# Mutating a nanobody against a WGR domain-containing protein

The starting design is a 116-residue nanobody (VHH) modelled against a WGR domain-containing protein from Sirenicapillariaceae. All structures and binding outcomes here are computational estimates, and none has been measured.

Target sequence: MNATITTIRKVTLNFFDPSCNSNKVWIGTVTSDGKFIAEWGRVLEGSHRQSKTKQFPSISQAENELDKKIAEKLGLWLSIHRNR

Starting nanobody: EVQLVESGGGLVQAGGSLRLFCAASGFTLSDYFVAWLRQAPGKRREWVALILQNGAPFYADSVKDRFTISRDNAKNTVSLQMNSLKPEDTAIYFCARGDHNVNLLWGQGTQVTVSS

Predicted complex (target, then binder):
Amino acid sequence: MNATITTIRKVTLNFFDPSCNSNKVWIGTVTSDGKFIAEWGRVLEGSHRQSKTKQFPSISQAENELDKKIAEKLGLWLSIHRNR
Amino acid sequence: EVQLVESGGGLVQAGGSLRLFCAASGFTLSDYFVAWLRQAPGKRREWVALILQNGAPFYADSVKDRFTISRDNAKNTVSLQMNSLKPEDTAIYFCARGDHNVNLLWGQGTQVTVSS
């Protein structure tokens, strides 16, 4: 019998700013088999989603990668978008 | 009356230290990520440090190992300890918080001036 792979943690970041025509999503997922899955693209219909998967020795290491990627995306957004 | 207020800025000699505080009122800060950014005259705003809801801290390369961001959930604050300050750290420092929709709330900023 094989163990069911489940989602340990999933974070969706919505980068929406109509003033610069931004409507993008980034999704990070950690699964019970230690994978980190990143998906991203425009929110609009028919848009291609890009995806990358990385395998880690442990769920904890995959979660650390998720946190690192969250911070990178937020830092980039905060650095290049206009403040109101 | 939802707001963030920065404090702790000032004039300090190179090599010195300052601790900045970001205090939230009207909401629970621990529900949000918090970032410190800075803007020097004539330059674009840049992020400096970021702390996630789970307390994980992250830093820009230019300040890594000199600055420490931390949360105090009991006081509803985030702080930025800045050590080994350099003249190029001179800037207005802002805190901001956001959620998964990246809905930002900004403070008004606090001036840090590092003299040689």

Numbering runs sequentially along each chain, without an antibody scheme. The nanobody lies along a helical stretch of the target, from Asp67 to Leu78. Its CDR2 covers one end: Leu50, Leu52 and Phe58 sit against target Asp67, Lys68, Ile70 and Ala71, and Asn54 hydrogen-bonds to Asp67. Phe33 in CDR1 meets target Leu74, while framework residues Leu37, Trp47 and Trp106 cover target Gly75 and Leu78.

CDR3 reaches a neighbouring strand, where His100 and Asn101 hydrogen-bond to target Asn14. Nanobody Val102 nestles among target Phe15, Leu74 and Trp77, and Leu104 rests on target Leu78.

Every mutation is in the nanobody, and each mutant is built from, and compared with, the best design so far.

## Leu52 to Val

Changing Leu52 to Val in CDR2 is predicted to weaken binding sharply. Leucine lies against target Asp67 and Ile70, and the shorter valine may not reach them well. The mutant has no reliable modelled pose, so that explanation is tentative. Leucine stays.

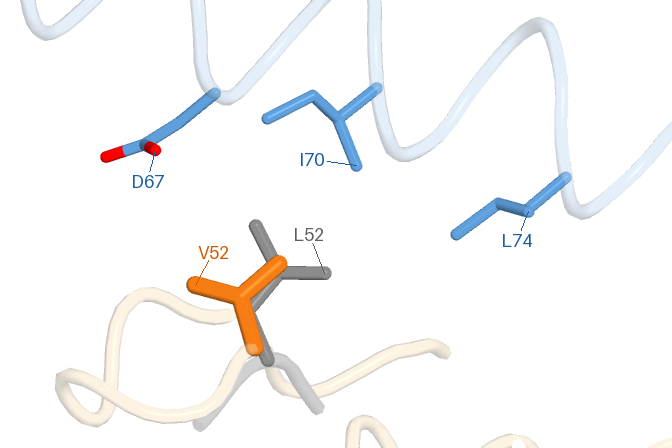
Leu52 to Val near target Asp67, Ile70 and Leu74, with the old side chain gray, the new one orange and target residues blue. In every panel, a dashed line is a polar contact in that particular model; the description keeps to bonds found in a majority of the models.

## Ala96 to Trp and Val102 to Met

With Ala96 to Trp and Val102 to Met, both in CDR3, predicted binding is improved. Alanine has no consistent target contact, whereas tryptophan reaches target Leu78. Methionine keeps valine's partners, target Phe15, Leu74 and Trp77, and its flexible chain may fit them more closely. Either mutation could be responsible, and both are carried forward.

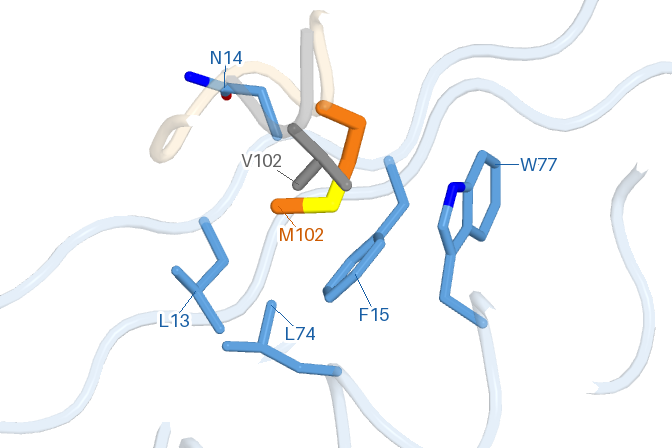
Val102 to Met beside target Phe15, Leu74 and Trp77.

## His100 to Tyr

His100 to Tyr, in CDR3, is predicted to strengthen binding. Histidine touches target Leu13 and makes a backbone-to-backbone hydrogen bond with Asn14. Tyrosine keeps both and also reaches target Val11, Ile70 and Leu74, so the larger ring probably covers this hydrophobic patch better. Framework Arg45 also gains a hydrogen bond to the backbone of target Leu78. This mutant becomes the best design so far.

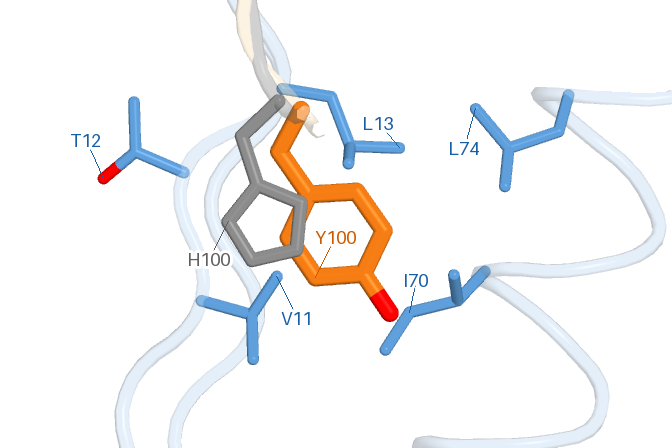
His100 to Tyr among target Val11, Leu13, Ile70 and Leu74.

## Phe33 to Trp and Met102 to Ile

Predicted binding is greatly reduced by Phe33 to Trp in CDR1 together with Met102 to Ile in CDR3. Tryptophan retains phenylalanine's contacts with target Leu74 and Leu78, but isoleucine loses Leu74 and holds only Phe15 and Trp77.

Nanobody Leu37 also leaves target Leu78, Tyr100 leaves target Leu74, and Arg45 shifts its hydrogen bond to the backbone of target Arg82. The new shapes may displace their neighbours, though their effects cannot be separated. Neither is kept.

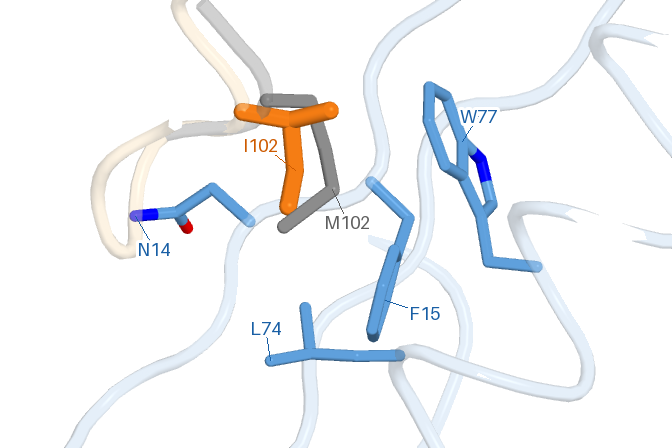
Met102 to Ile beside target Phe15, Leu74 and Trp77.

## Tyr100 to Ile

Replacing CDR3's Tyr100 with Ile brings a large drop in predicted binding. The backbone bond to target Asn14 survives, as does contact with Leu13, but Val11, Ile70 and Leu74 are lost. Nanobody Phe33 and Arg45 also let go of target Leu78. Hydrophobicity alone seems insufficient without the ring's reach, and tyrosine remains.

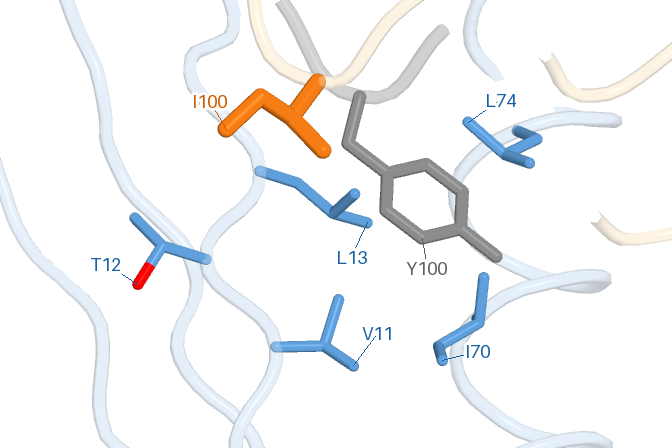
Tyr100 to Ile among target Val11, Leu13, Ile70 and Leu74.

## Leu52 to Phe

Leu52 to Phe, in CDR2, is predicted to weaken binding greatly. The ring keeps target Asp67 and Ile70 and adds Ala71, but nearby Asn54 loses its hydrogen bond to target Asp67. Extra bulk may push the loop out of position. With both a smaller and a larger residue faring poorly, leucine looks well matched and is retained.

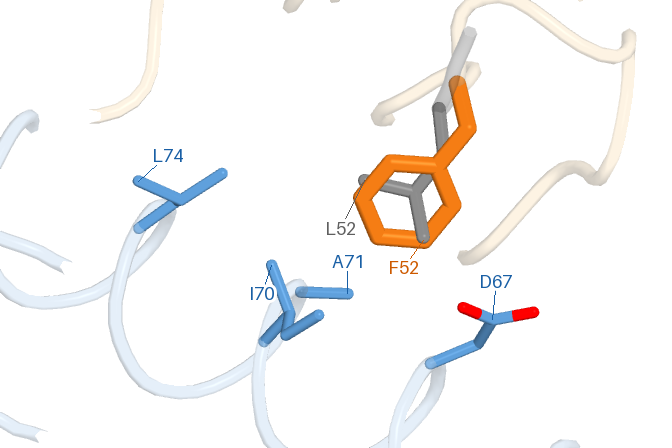
Leu52 to Phe beside target Asp67, Ile70 and Ala71.

## Leu52 to Val and Asn54 to Ser

When Leu52 to Val is paired with Asn54 to Ser in CDR2, predicted binding is strongly reduced. Valine only grazes target Asp67 and Ile70, and serine brushes Asp67 without asparagine's hydrogen bond. Both side chains appear to fall short. Valine was already unfavourable alone in the starting design, so serine's share is unclear. Both are dropped.

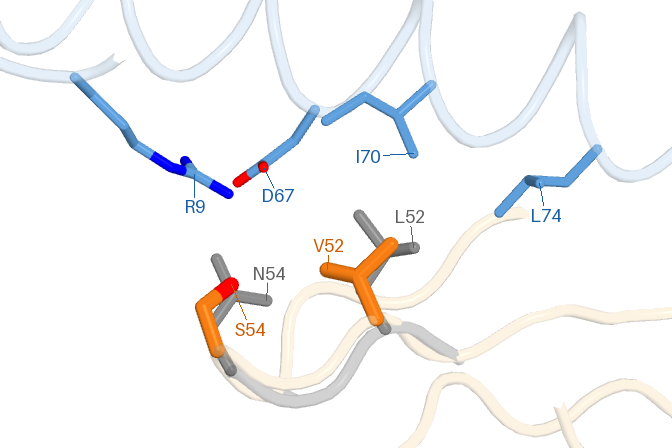
Leu52 to Val and Asn54 to Ser near target Arg9, Asp67 and Ile70.

## Phe33 to Val and Leu104 to Pro

Phe33 to Val in CDR1 plus Leu104 to Pro in CDR3 reduces predicted binding. Both original residues touch target Leu78 and neither replacement does, although valine still meets Leu74. Arg45 loses its hydrogen bond, and nanobody Leu50 and Tyr100 slip off target Leu74. Thinner hydrophobic cover is a plausible cause, and proline may also constrain the loop. The pair is not kept.

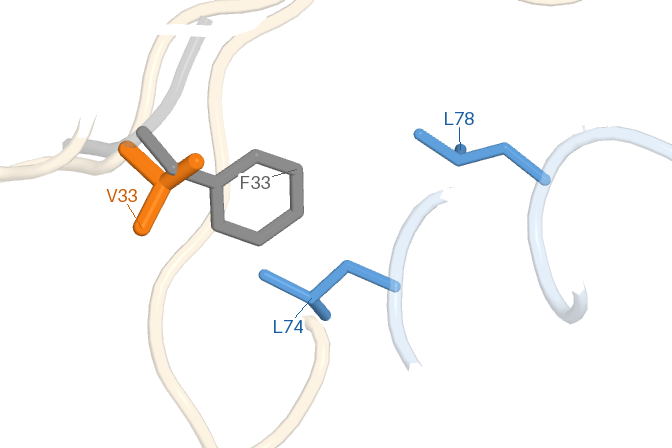
Phe33 to Val beside target Leu74 and Leu78.

## Ala56 to Val

Predicted binding is essentially unchanged by Ala56 to Val in CDR2. Either residue only skims target Asp67, suggesting that this position is too peripheral for a little extra bulk to matter. Alanine stays.

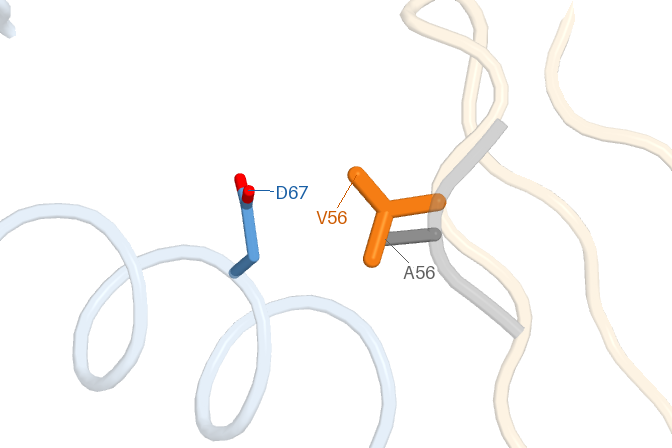
Ala56 to Val near target Asp67.

## Leu50 to Trp and Phe58 to Asn

Leu50 to Trp with Phe58 to Asn, both in CDR2, is predicted to weaken binding severely. Before mutation, leucine contacts target Ala71 and Leu74, and phenylalanine covers Asp67, Lys68 and Ala71. Afterwards the complex cannot be modelled with confidence. Crowding by tryptophan or the loss of a nonpolar surface at position 58 could contribute, but no contacts are available to decide. Neither is adopted.

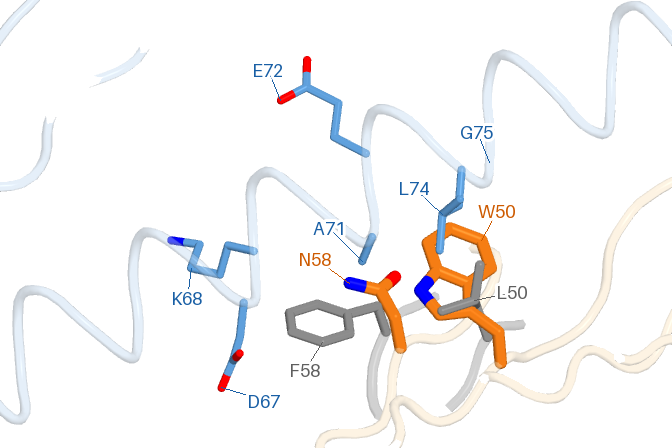
Leu50 to Trp and Phe58 to Asn along target Asp67, Lys68, Ala71 and Leu74.

## Phe33 to Trp and Leu50 to Ser

Combining Phe33 to Trp in CDR1 with Leu50 to Ser in CDR2 leaves predicted binding much reduced. Tryptophan again keeps target Leu74 and Leu78, but small, polar serine gives up leucine's hold on Ala71 and Leu74. Nanobody Tyr100 also loses target Leu74, while Ala56 moves onto target Asp67.

A gap at position 50 is a tempting explanation, but Trp33 has now appeared in two unfavourable pairs and may share the blame. Both are discarded.

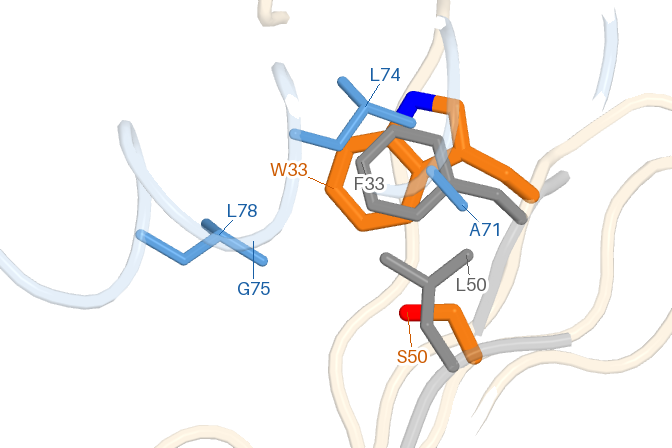
Phe33 to Trp and Leu50 to Ser near target Ala71, Leu74 and Leu78.

## Ala35 to Leu and Met102 to Val

A steep fall in predicted binding follows Ala35 to Leu in CDR1 with Met102 to Val in CDR3. Alanine sits just within reach of target Leu78, and methionine lies among Phe15, Leu74 and Trp77. The mutant yields no dependable pose, so contacts cannot explain the result. Valine did fit in the starting design, which suggests that Leu35 or the combination matters. The best design so far stands.

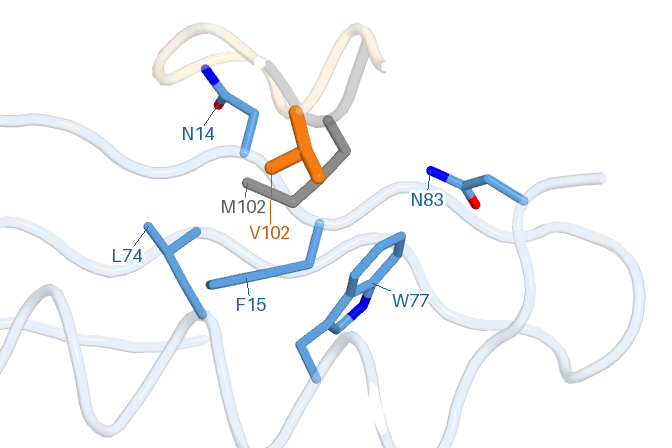
Met102 to Val beside target Phe15, Leu74 and Trp77.

## Ala35 to Met and Phe58 to Val

Ala35 to Met in CDR1 with Phe58 to Val in CDR2 improves predicted binding. Where alanine hardly reached the helix, methionine contacts target Ala71, Leu74, Gly75 and Leu78. Valine keeps target Asp67 and Ala71 but releases Lys68, and framework Trp47 gains target Ala71.

There are losses too: Phe33 leaves target Leu78, Tyr100 leaves target Ile70, and Asn54 no longer hydrogen-bonds to target Asp67, so that bond appears dispensable here. Methionine may fill space over the small Ala71 and Gly75, with valine allowing a closer approach. Neither mutation is tested alone, and both go forward.

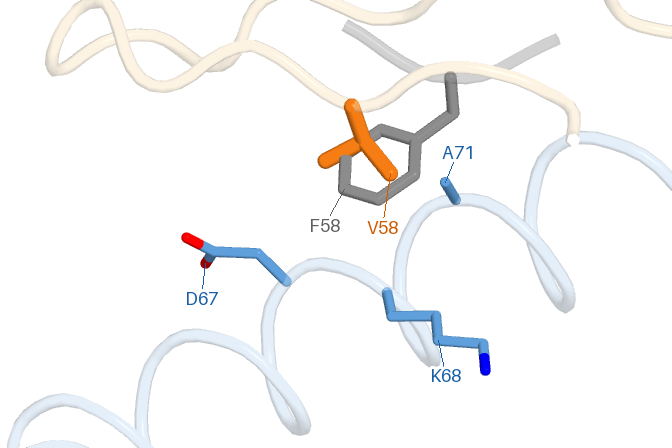
Phe58 to Val beside target Asp67, Lys68 and Ala71.

## Val58 to Met

Val58 to Met, in CDR2, is predicted to weaken binding substantially. Methionine keeps target Ala71 but trades Asp67 for Lys68, and nanobody Met35 loses target Ala71. Phenylalanine worked here alongside Ala35, so the longer chain may be a problem specifically for the fit that Met35 adopts. Valine is retained.

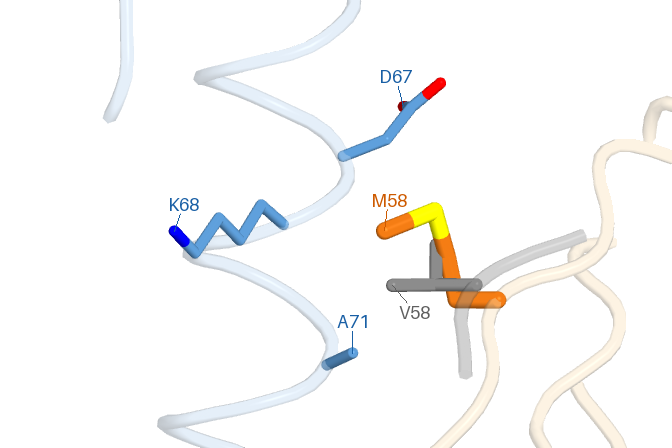
Val58 to Met beside target Asp67, Lys68 and Ala71.

## Asn101 to Thr

With Asn101 to Thr in CDR3, predicted binding drops sharply. Asparagine hydrogen-bonds to target Asn14, which threonine scarcely contacts. Threonine is also polar, but its hydroxyl probably lacks the reach and geometry of the amide. Asparagine stays.

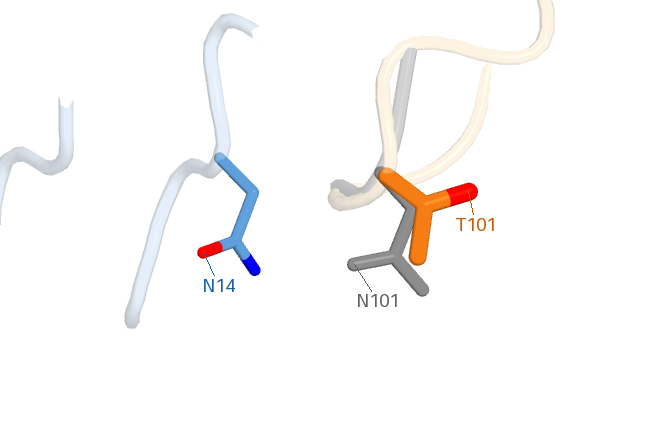
Asn101 to Thr next to target Asn14.

## Tyr100 to Ile

Tyr100 to Ile, now alongside Met35 and Val58, again greatly reduces predicted binding. The CDR3 backbone still bonds to target Asn14, but the side chain loses Val11 and Leu13. Nanobody Phe33 picks up target Leu13 and Trp96 gains target Leu74, while Met35 loses target Leu78 and Arg45 comes near the like-charged target Arg82. The same outcome in two backgrounds supports a need for the ring, and tyrosine is kept.

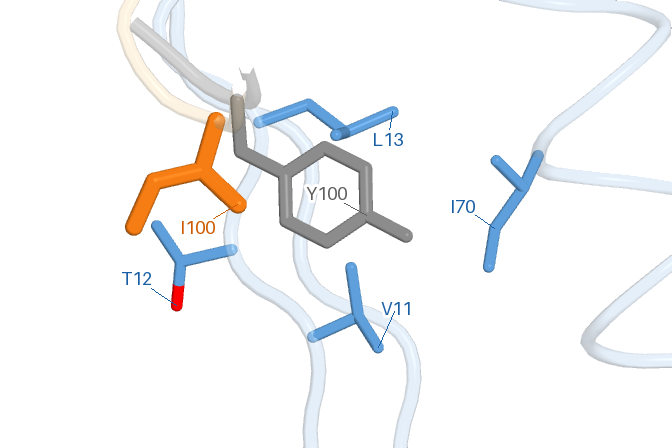
Tyr100 to Ile near target Val11, Leu13 and Ile70.

## Phe33 to Glu and Leu50 to Val

Phe33 to Glu in CDR1 and Leu50 to Val in CDR2 are together predicted to weaken binding considerably. Glutamate still meets target Leu74, placing a charge against a nonpolar side chain. Valine keeps only Ala71, losing leucine's contacts with target Ile70 and Leu74. Nanobody Met35 leaves target Leu78, though Trp106 gains it and Trp96 reaches target Leu74. The charge, the shorter side chain or both may be costly, and neither is carried forward.

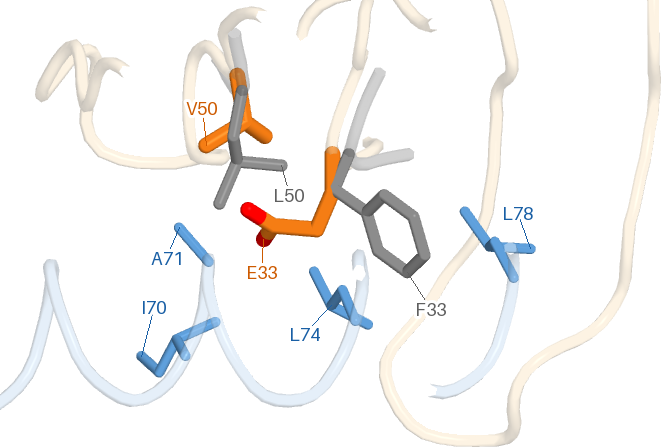
Phe33 to Glu and Leu50 to Val near target Ile70, Ala71, Leu74 and Leu78.

## Met102 to Gly

Predicted binding is far weaker with Met102 to Gly in CDR3. Having no side chain, glycine abandons target Phe15, Leu74 and Trp77. Tyr100 loses its backbone bond to target Asn14, and nanobody Met35 and Leu52 lose target Leu78 and Ile70, respectively. New contacts from nanobody Trp96, Leu104 and Trp106 do not compensate. The side chain at 102 probably both fills this hollow and steadies the loop, so methionine remains.

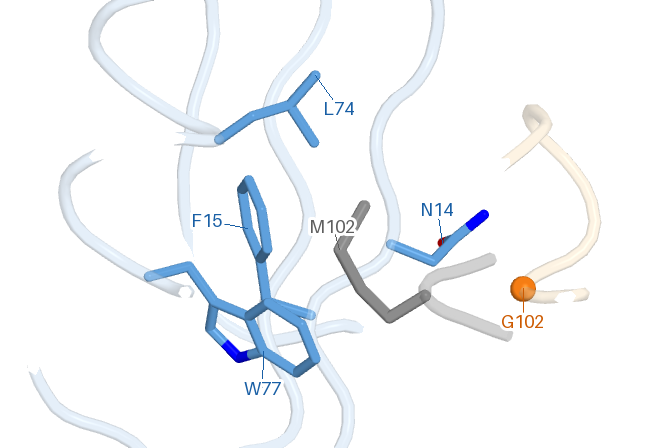
Met102 to Gly beside target Asn14, Phe15, Leu74 and Trp77.

## The resulting design

The best design overall carries Ala35 to Met, Phe58 to Val, Ala96 to Trp, His100 to Tyr and Val102 to Met. Its interface is confidently modelled, and its predicted binding is greatly improved over the start.

Final nanobody: EVQLVESGGGLVQAGGSLRLFCAASGFTLSDYFVMWLRQAPGKRREWVALILQNGAPVYADSVKDRFTISRDNAKNTVSLQMNSLKPEDTAIYFCWRGDYNMNLLWGQGTQVTVSS

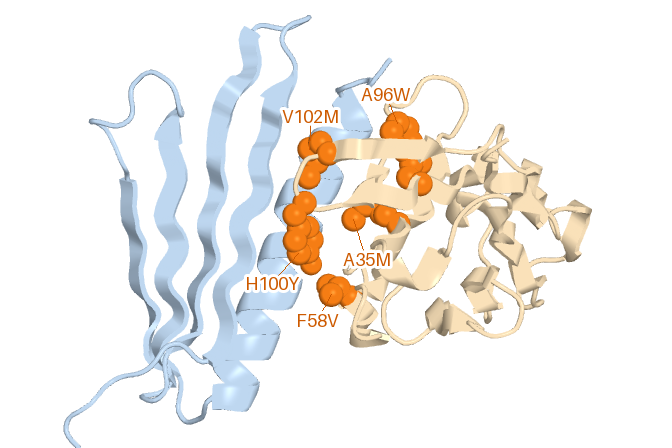
The final complex, with the target pale blue, the nanobody pale orange and side chains that differ from the start as orange spheres.

## What this target wants from a binder

The predictions favor close hydrophobic cover of the target helix from Ile70 to Leu78. Nanobody Phe33, Met35 and Leu50 surround target Leu74, while Met35, Leu37, Trp96 and Leu104 gather on target Leu78, whose backbone accepts a hydrogen bond from Arg45. Near target Asp67, they favor medium-sized nonpolar residues: leucine at 52 and, alongside Met35, valine at 58. Met35, Val58, Trp96 and Met102 all arrived in pairs, so their individual gains are uncertain.

At the target strand, the predictions favor tyrosine at nanobody position 100 over target Val11 and Leu13, with its backbone bonded to Asn14. They also favor asparagine at 101 to hydrogen-bond with Asn14, and a hydrophobic side chain such as methionine at 102 among target Phe15, Leu74 and Trp77.

Single mutations argue against valine or phenylalanine at 52, methionine at 58 in the Met35 background, isoleucine at 100, threonine at 101 and glycine at 102. Replacing Phe33 or Leu50 is also disfavored, though only paired mutations test this. Keeping neighbouring side chains seated appears to matter more than adding any single contact.